Mutations in a minibinder directed at a PIN domain nuclease

The target is a PIN domain nuclease from Acidobacteriota, possibly one domain of a larger protein: MHILLDTHILLWHLEDDVRLPKDKSQLIEDPSNSILVSVASFWEIAIKSGLGKLKLTITLDDLIKVVRKSTFSILLIEPEHTIRIEKLPYLHKDPFDRMLAAQALTENISVMSVDGFFEDYGVRIVSNQNY

The starting binder has 85 residues and two helices: NLEREIAKLYLLIMFVRALVQRAMKKIYEAAMKIMKSGSLSDDEKEEIRRMAKRIMRKIKKKGHKIMKKLKKKIEELEEELEEEQ

Here is the predicted structure of the unmutated complex.
Amino acid sequence: MHILLDTHILLWHLEDDVRLPKDKSQLIEDPSNSILVSVASFWEIAIKSGLGKLKLTITLDDLIKVVRKSTFSILLIEPEHTIRIEKLPYLHKDPFDRMLAAQALTENISVMSVDGFFEDYGVRIVSNQNY
Amino acid sequence: NLEREIAKLYLLIMFVRALVQRAMKKIYEAAMKIMKSGSLSDDEKEEIRRMAKRIMRKIKKKGHKIMKKLKKKIEELEEELEEEQ
Repeated sequence: MHILLDTHILLWHLEDDVRLPKDKSQLIEDPSNSILVSVASFWEIAIKSGLGKLKLTITLDDLIKVVRKSTFSILLIEPEHTIRIEKLPYLHKDPFDRMLAAQALTENISVMSVDGFFEDYGVRIVSNQNY
Repeated sequence: NLEREIAKLYLLIMFVRALVQRAMKKIYEAAMKIMKSGSLSDDEKEEIRRMAKRIMRKIKKKGHKIMKKLKKKIEELEEELEEEQ
């Protein structure tokens, strides 16, 4: 399964944060799944860290190095993703979540998030109903 | 300083996790290649699948053990940092 992580899930996973439910952690660690991280998440982290609204235990540069050393794929932002955003309804104002939703719809992939807003855009949310 | 040492330990935990994931992926892909390459029976494919799962569980368990030790060290250093402040 191809799974796009939202920014909070990415950070909670990398930091081994207890806020990440165990069933979601297991899906991320399952080698049969293909895990994607958007450049939009790195951009969100950079902006929020620079504004003092997000505190990292390591630098963003080191975080990206960890991602590159992992099995995760980095999902670039393409023009087609921006075209999709223009057509999204204004249901949610966070530009980073809107980009993730646009990428998920364009690439036809599921999103892992604790936020229910992705379903409002018609994005599939990763279910933990697997046995 | 203690803050820098704590950051290094967090980074080390993240790299251990990445290495475990890469090792598990390699075992998974090797098992898939063996099961696809052959004239193996369904029983033989299932045994290969079970063996790969056992190996991956051992790798994951060793990684968790290492990360747990590093987290304990972080807790000790965080306590020491609080005492200095």

The site on the target combines a nonpolar patch (L14, I58, V66), acidic residues (E15, D16, E29) near H13, and loops bearing P31, S32, S70 and T71. Binder helix 1 runs across this surface, and helix 2 adds contacts through M56, K60 and K71. All structures and binding outcomes here come from computation, not from experiment. Mutations always refer to the binder, and each design is built from and compared with the baseline, the best design up to that point.

Design 1, K60L+K71L, is expected to weaken the complex with the target. In helix 2, K60 forms a salt bridge with target E29, and K71 forms one with target D16. The leucines only brush these residues. A hydrocarbon side chain offers a carboxylate neither charge nor a hydrogen bond, which probably explains the decline.

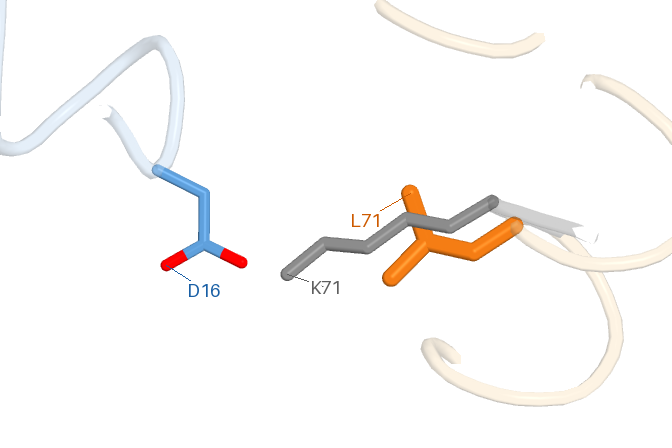
K71L beside target D16, with the old side chain in gray, the new one in orange and target residues in blue. Here and below, any dashes link polar atoms that lie close in one sampled model; the description keeps to bonds found in a majority of the models.

Carrying Y10R+F15V+K71I, the modelled complex of design 2 appears less stable than the baseline. R10 rests against target T57 as the tyrosine did, but the short V15 gives up most of the phenylalanine's contact with target V66 and K69. I71 leaves target D16, and binder R17 loses its salt bridge to target E29. Both nonpolar and charged contacts suffer, so no single cause stands out.

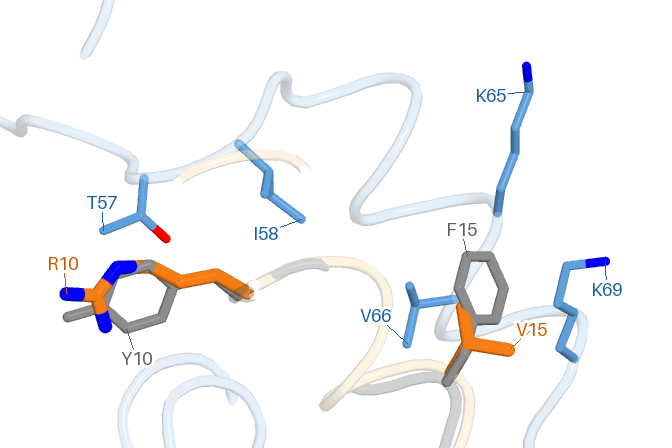
Y10R and F15V with target T57, I58, K65, V66 and K69.

With Q21S+M67R, design 3 is predicted to bind the target more avidly. In helix 1, S21 trades the glutamine's hydrogen bond to target H13 for one to target T71, and nearby A18 gains contact with target K69. In helix 2, M67 had no lasting contact, whereas R67 reaches target D16 and takes over the salt bridge from binder K71. Either new interaction could contribute, and both mutations enter the baseline.

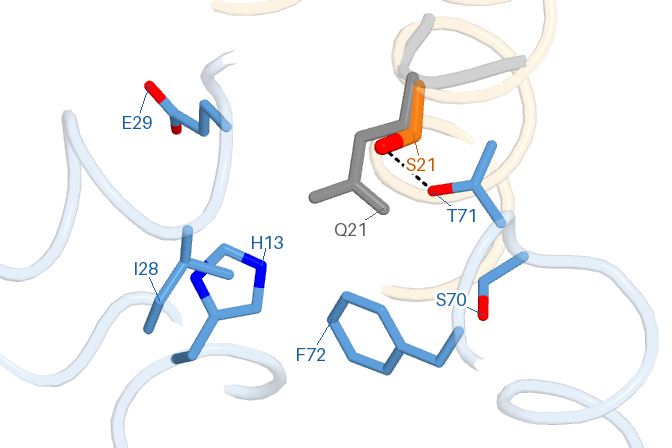
Q21S with target H13, E29, S70 and T71 among the surrounding residues.

In silico, the affinity of design 4, R17N+M24Y, falls far below the baseline. R17, in helix 1, normally donates a hydrogen bond to the backbone of target H13 and bridges the charges of target D16 and E29, while M24 only skims target E29 and P31. The variant cannot be placed reliably on the target. Asparagine lacks arginine's reach and charge, making it the likelier cause, although the bulky tyrosine may contribute.

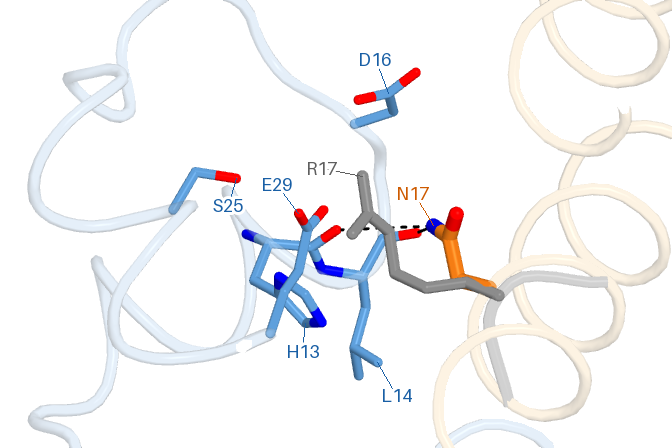
R17N with target H13, L14, D16, S25 and E29.

Design 5, A7L+M14F+S21T, is expected to weaken the complex greatly. L7 remains as peripheral as the alanine. F14 keeps the methionine's contacts with target L14, E15, I58 and V66 and adds target L63, while T21 loses the hydrogen bond to target T71. A rigid ring may fit this patch less well than flexible methionine, but the contacts alone do not account for so large a drop.

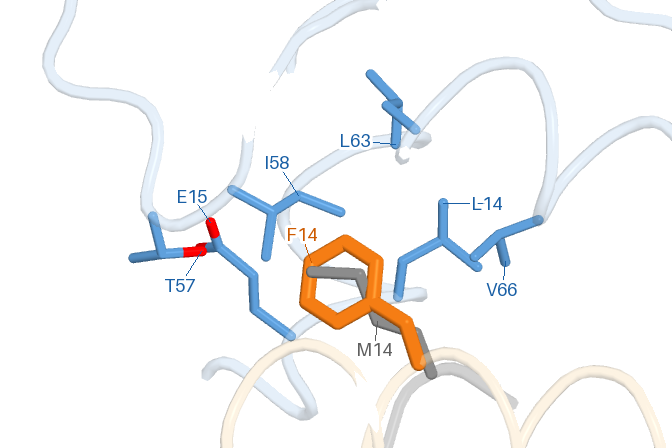
M14F with target L14, E15, T57, I58, L63 and V66.

Carrying A7E+M24R, the modelled complex of design 6 appears about as stable as the baseline, which is retained. E7 makes fuller contact with target I58 than alanine does, but brings its negative charge close to target D62. R24 donates a hydrogen bond to the backbone of target E29, and binder K71 regains its salt bridge to target D16. The gains may be small or offset by repulsion.

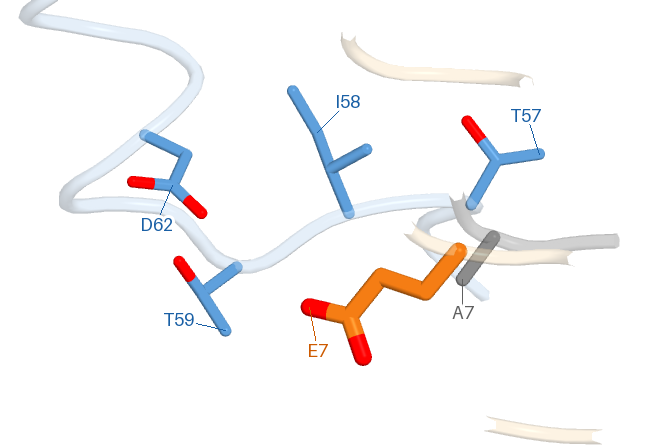
A7E with target T57, I58, T59 and D62.

With K25Y+Y28I, design 7 is predicted to bind less avidly. Both positions lie late in helix 1, facing the target's P31 loop. Y25 still touches target T71 but loses the lysine's contact with target P31, including a backbone hydrogen bond. I28 retains target P31 but not S32, which the larger tyrosine reached. Poorer coverage of this loop is a plausible cause.

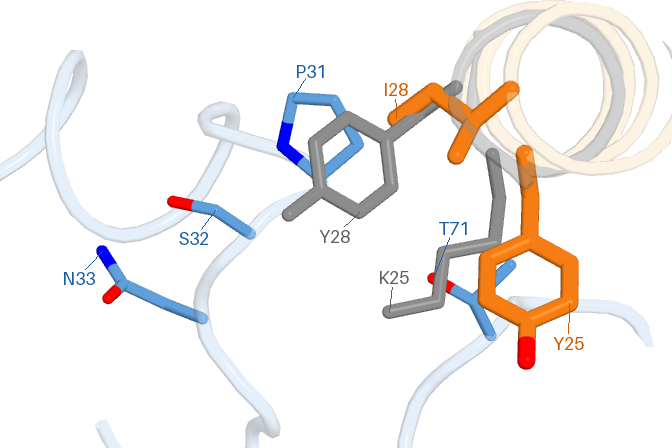
K25Y and Y28I with target P31, S32, N33 and T71.

The computed affinity of design 8, M14F+S21N+K60A, declines sharply. F14 meets the same target residues as methionine, N21 loses the hydrogen bond to target T71, and A60 gives up the salt bridge to target E29. Binder L11 and A18 also lose contact with target D62 and K69, respectively. As in design 5, M14F comes with the loss of S21, so their effects cannot be separated.

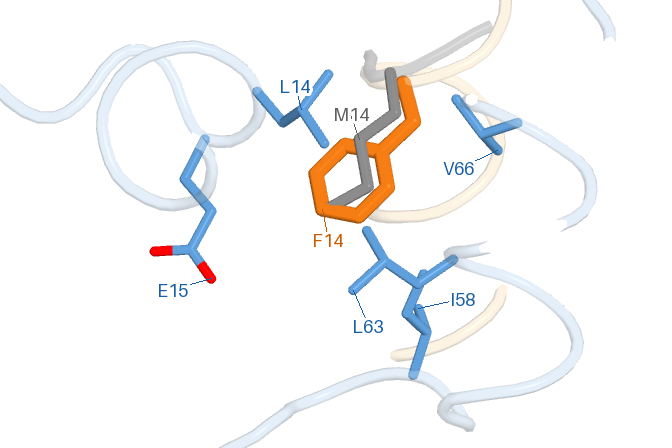
M14F with target L14, E15, I58, L63 and V66.

Design 9, A18G+R22V+R67Q, is expected to weaken the complex. G18 has no side chain to maintain the contact with target K69 and S70, and glycine tends to destabilize helices. V22 still lies against target S70 and T71 but cannot make the arginine's hydrogen bond to the backbone of target K69. Neutral Q67 leaves target D16, and the returning salt bridge from binder K71 apparently does not make up for these losses.

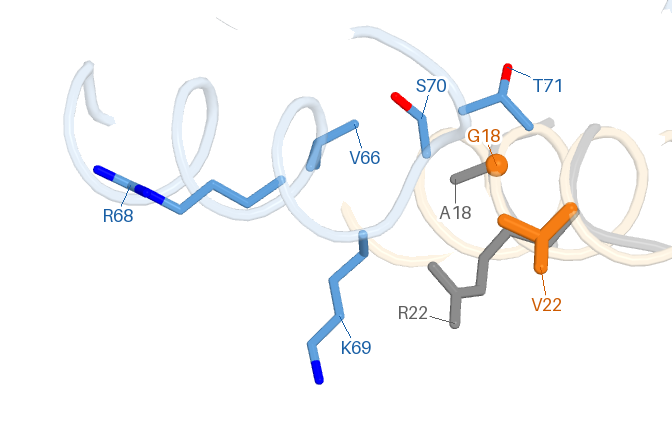
R22V and A18G with target V66, R68, K69, S70 and T71.

Carrying R17S+R22M+K71M, the modelled complex of design 10 appears much less stable than the baseline. No dependable binding mode emerges. Three positive charges are removed at once, along with the side chains that hydrogen-bond to the backbone of target H13, K69 and D16. Serine is far too short to span target D16 and E29 as R17 does, though the other mutations may share responsibility.

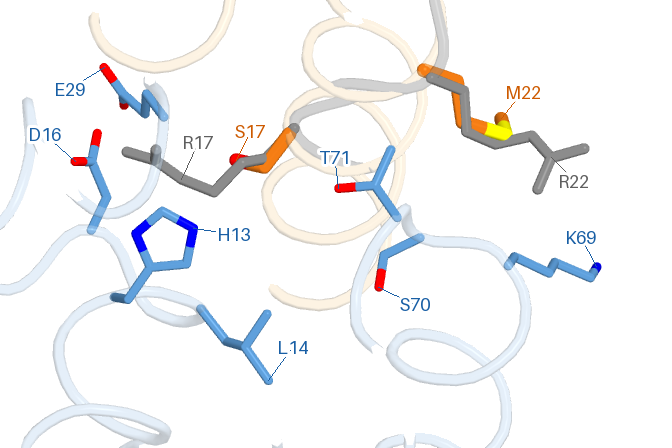
R22M and R17S with target residues including H13, D16, E29, K69 and S70.

With Y28P+K71F, design 11 is predicted to bind far less avidly, and its position on the target is uncertain. Proline removes the ring that covers target P31 and S32 and, lacking a backbone NH, probably distorts helix 1. Phenylalanine cannot reproduce the hydrogen bond from K71 to the backbone of target D16.

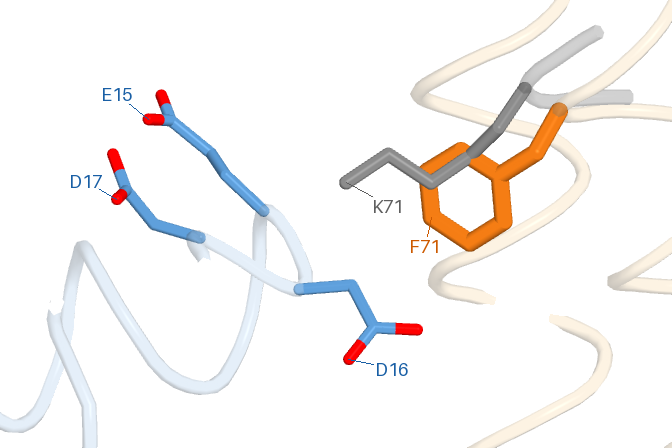
K71F with target E15, D16 and D17.

In silico, the affinity of design 12, R17L+E29D, drops steeply, and no convincing placement is found. The binder's own E29 makes no lasting target contact, and aspartate preserves its charge. This points to R17L as the main cause, since leucine can supply neither the salt bridges to target D16 and E29 nor the hydrogen bond to target H13.

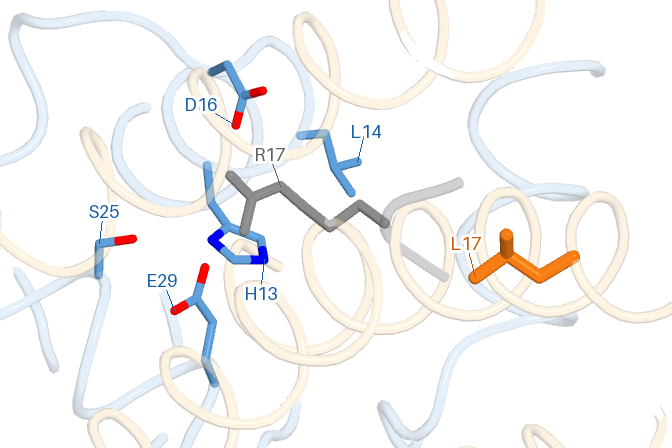
R17L, laid onto the earlier design's pose, with target H13, L14, D16, S25 and E29.

Design 13, A7E+K60S+E84Q, is expected to strengthen the complex. E7 again lies against target I58, near D62. S60 replaces the salt bridge to target E29 with a hydrogen bond, which leucine and alanine could not offer. Binder M24 now settles against target E29 and P31, and R17 gains a hydrogen bond to target S25, so the smaller serine may allow a closer fit. Q84 has no lasting target contact. All three mutations join the baseline, with their individual shares unknown.

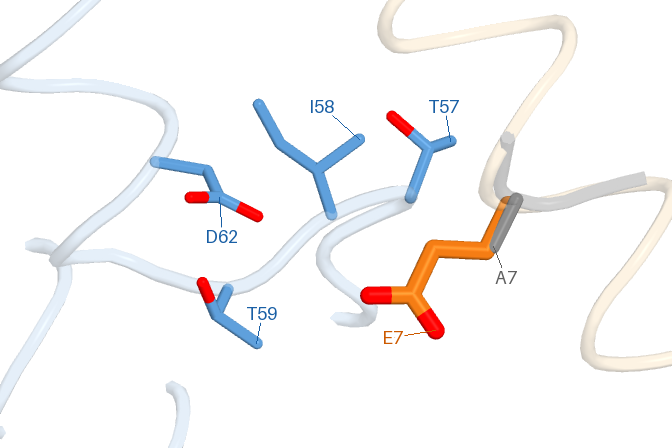
A7E with target T57, I58, T59 and D62.

Carrying Y10R+S21D, the modelled complex of design 14 appears far less stable than the baseline. R10 simply retains the contact with target T57. S21 by now only grazes target T71, and its replacement D21 forms a hydrogen bond with target H13 but sits near the like charge of target E29. Binder R17 loses its hydrogen bonds to target H13 and S25, and M24 loses contact with target E29. The added carboxylate probably disturbs this acidic region, although Y10R is not excluded.

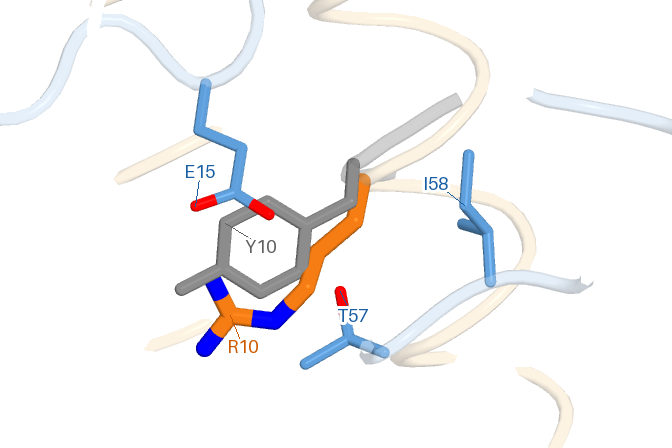
Y10R with target E15, T57 and I58.

With R17L+A18S+R67F, design 15 is predicted to bind much less avidly and has no well-defined position on the target. Both arginines that pair with target D16 become nonpolar, and a hydroxyl is introduced where A18 meets target S70. The result echoes design 12, suggesting that hydrophobic bulk cannot stand in for charge here.

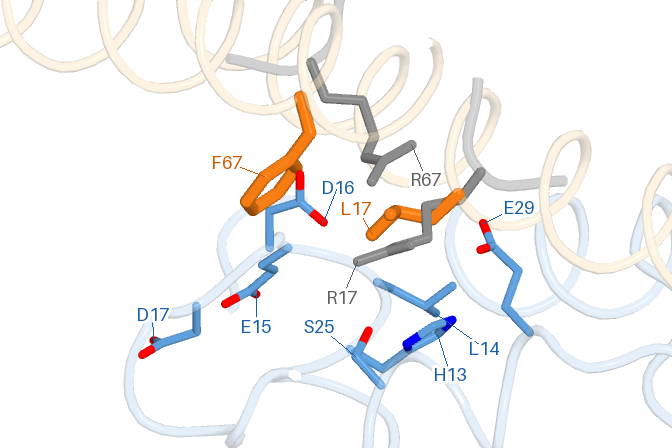
R17L and R67F, laid onto the earlier design's pose, with target residues including H13, D16 and E29.

The computed affinity of design 16, L11F+R17Y+K71P, is far below the baseline, again without a trustworthy placement. F11 enlarges the side chain that meets target I58 and D62. Y17 can form hydrogen bonds but has no positive charge for target D16 and E29. P71 removes the lysine's hydrogen bonds to the backbone of target E15 and D16 and may kink helix 2. Each could be damaging.

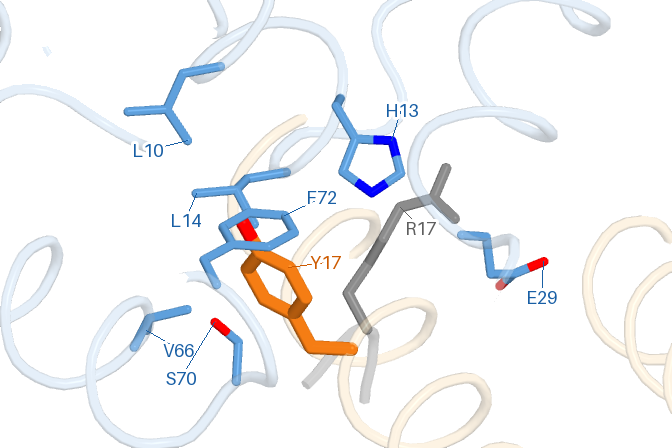
R17Y, laid onto the earlier design's pose, with target residues including H13, L14 and E29.

Design 17, Y10H+R22V, is expected to strengthen the complex. H10 keeps the contact with target T57 and adds a hydrogen bond to target E15, which neither tyrosine nor arginine made. Binder I13 also comes against target E15, and R17 against target L14. V22 rests on target S70, replacing an arginine that had become marginal in this baseline. Its presence here suggests that R22V need not have caused the decline in design 9. Neither mutation is isolated, and both are carried forward.

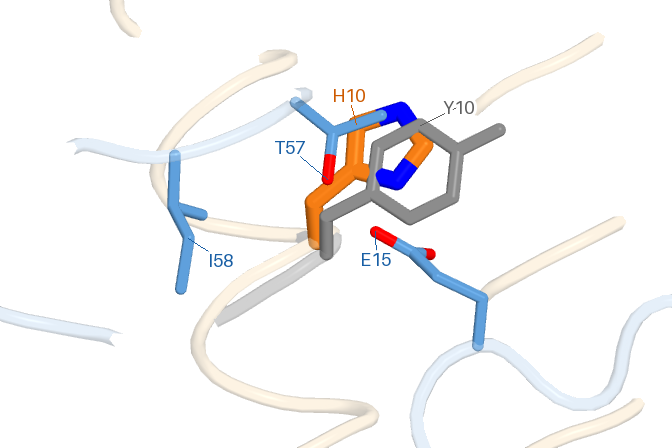
Y10H with target E15, T57 and I58.

Carrying M24R+K61R, the modelled complex of design 18 appears less stable than the baseline. R24 exchanges the methionine's close contact with target E29 for a hydrogen bond to its backbone, while position 61 has no lasting contact before or after. Binder S60 loses its hydrogen bond to target E29, and I13 leaves target E15. These losses seem to outweigh the new polar contacts, including a salt bridge from binder K71 to target D16.

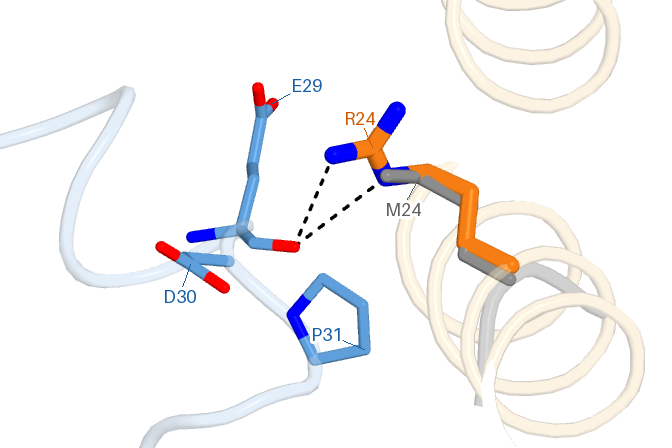
M24R with target E29, D30 and P31.

With M24R+M56I, design 19 is predicted to bind less avidly. R24 both lies against target E29 and hydrogen-bonds to its backbone, but the shorter I56 in helix 2 hardly reaches target P31. Despite polar gains at binder S21 and K71, H10 loses its hydrogen bond to target E15, and I13 and R17 lose contact with target E15 and L14, respectively. Across its designs, arginine at position 24 makes the same hydrogen bond without any net predicted gain.

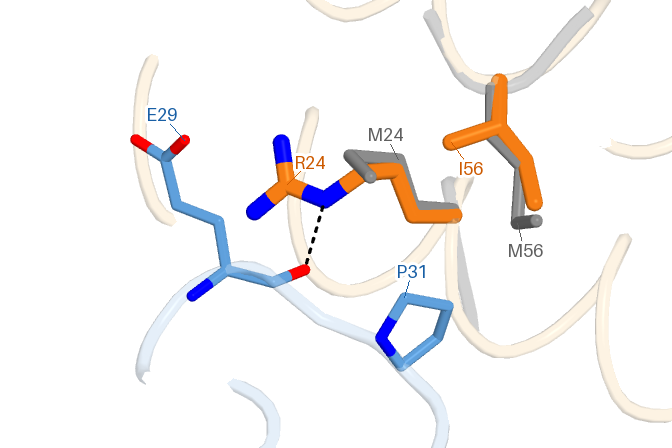
M24R and M56I with target E29 and P31.

The best design overall is design 17, which carries A7E+Y10H+Q21S+R22V+K60S+M67R+E84Q. It is predicted to bind far better than the starting binder, and its interface is modelled with confidence. Its sequence is: NLEREIEKLHLLIMFVRALVSVAMKKIYEAAMKIMKSGSLSDDEKEEIRRMAKRIMRKISKKGHKIRKKLKKKIEELEEELEEQQ

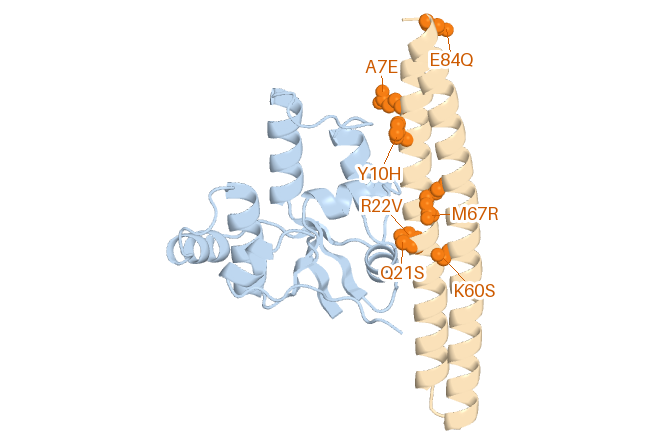
The whole final complex, with the target in pale blue, the binder in pale orange and the side chains that differ from the start as orange spheres.

The predictions favor, above all, a long, positively charged side chain at binder position 17, where arginine links target H13, D16, S25 and E29. Every design that replaces it loses a reliable binding mode. Around it, they favor R67 and K71 facing target D16, a small hydrogen-bond donor such as S60 beside target E29, and H10 beside target E15. The nonpolar side of the interface is served by binder L11 and M14 on the patch around target I58 and V66, and by the compact A18 and V22 on target S70. Binder M24 lies against target E29, while K25, Y28 and M56 cover target P31.

The predictions disfavor nonpolar replacements for the residues facing target D16 and E29, an acidic residue at binder position 21, proline within either helix, and shorter side chains against the target's P31 loop. Serine is the preferred residue among those tried at position 21, and designs with F14 or R10 fare poorly, while R24 brings no predicted benefit. Because mutations always come in combination, these preferences are inferences, and they are firmest for R17.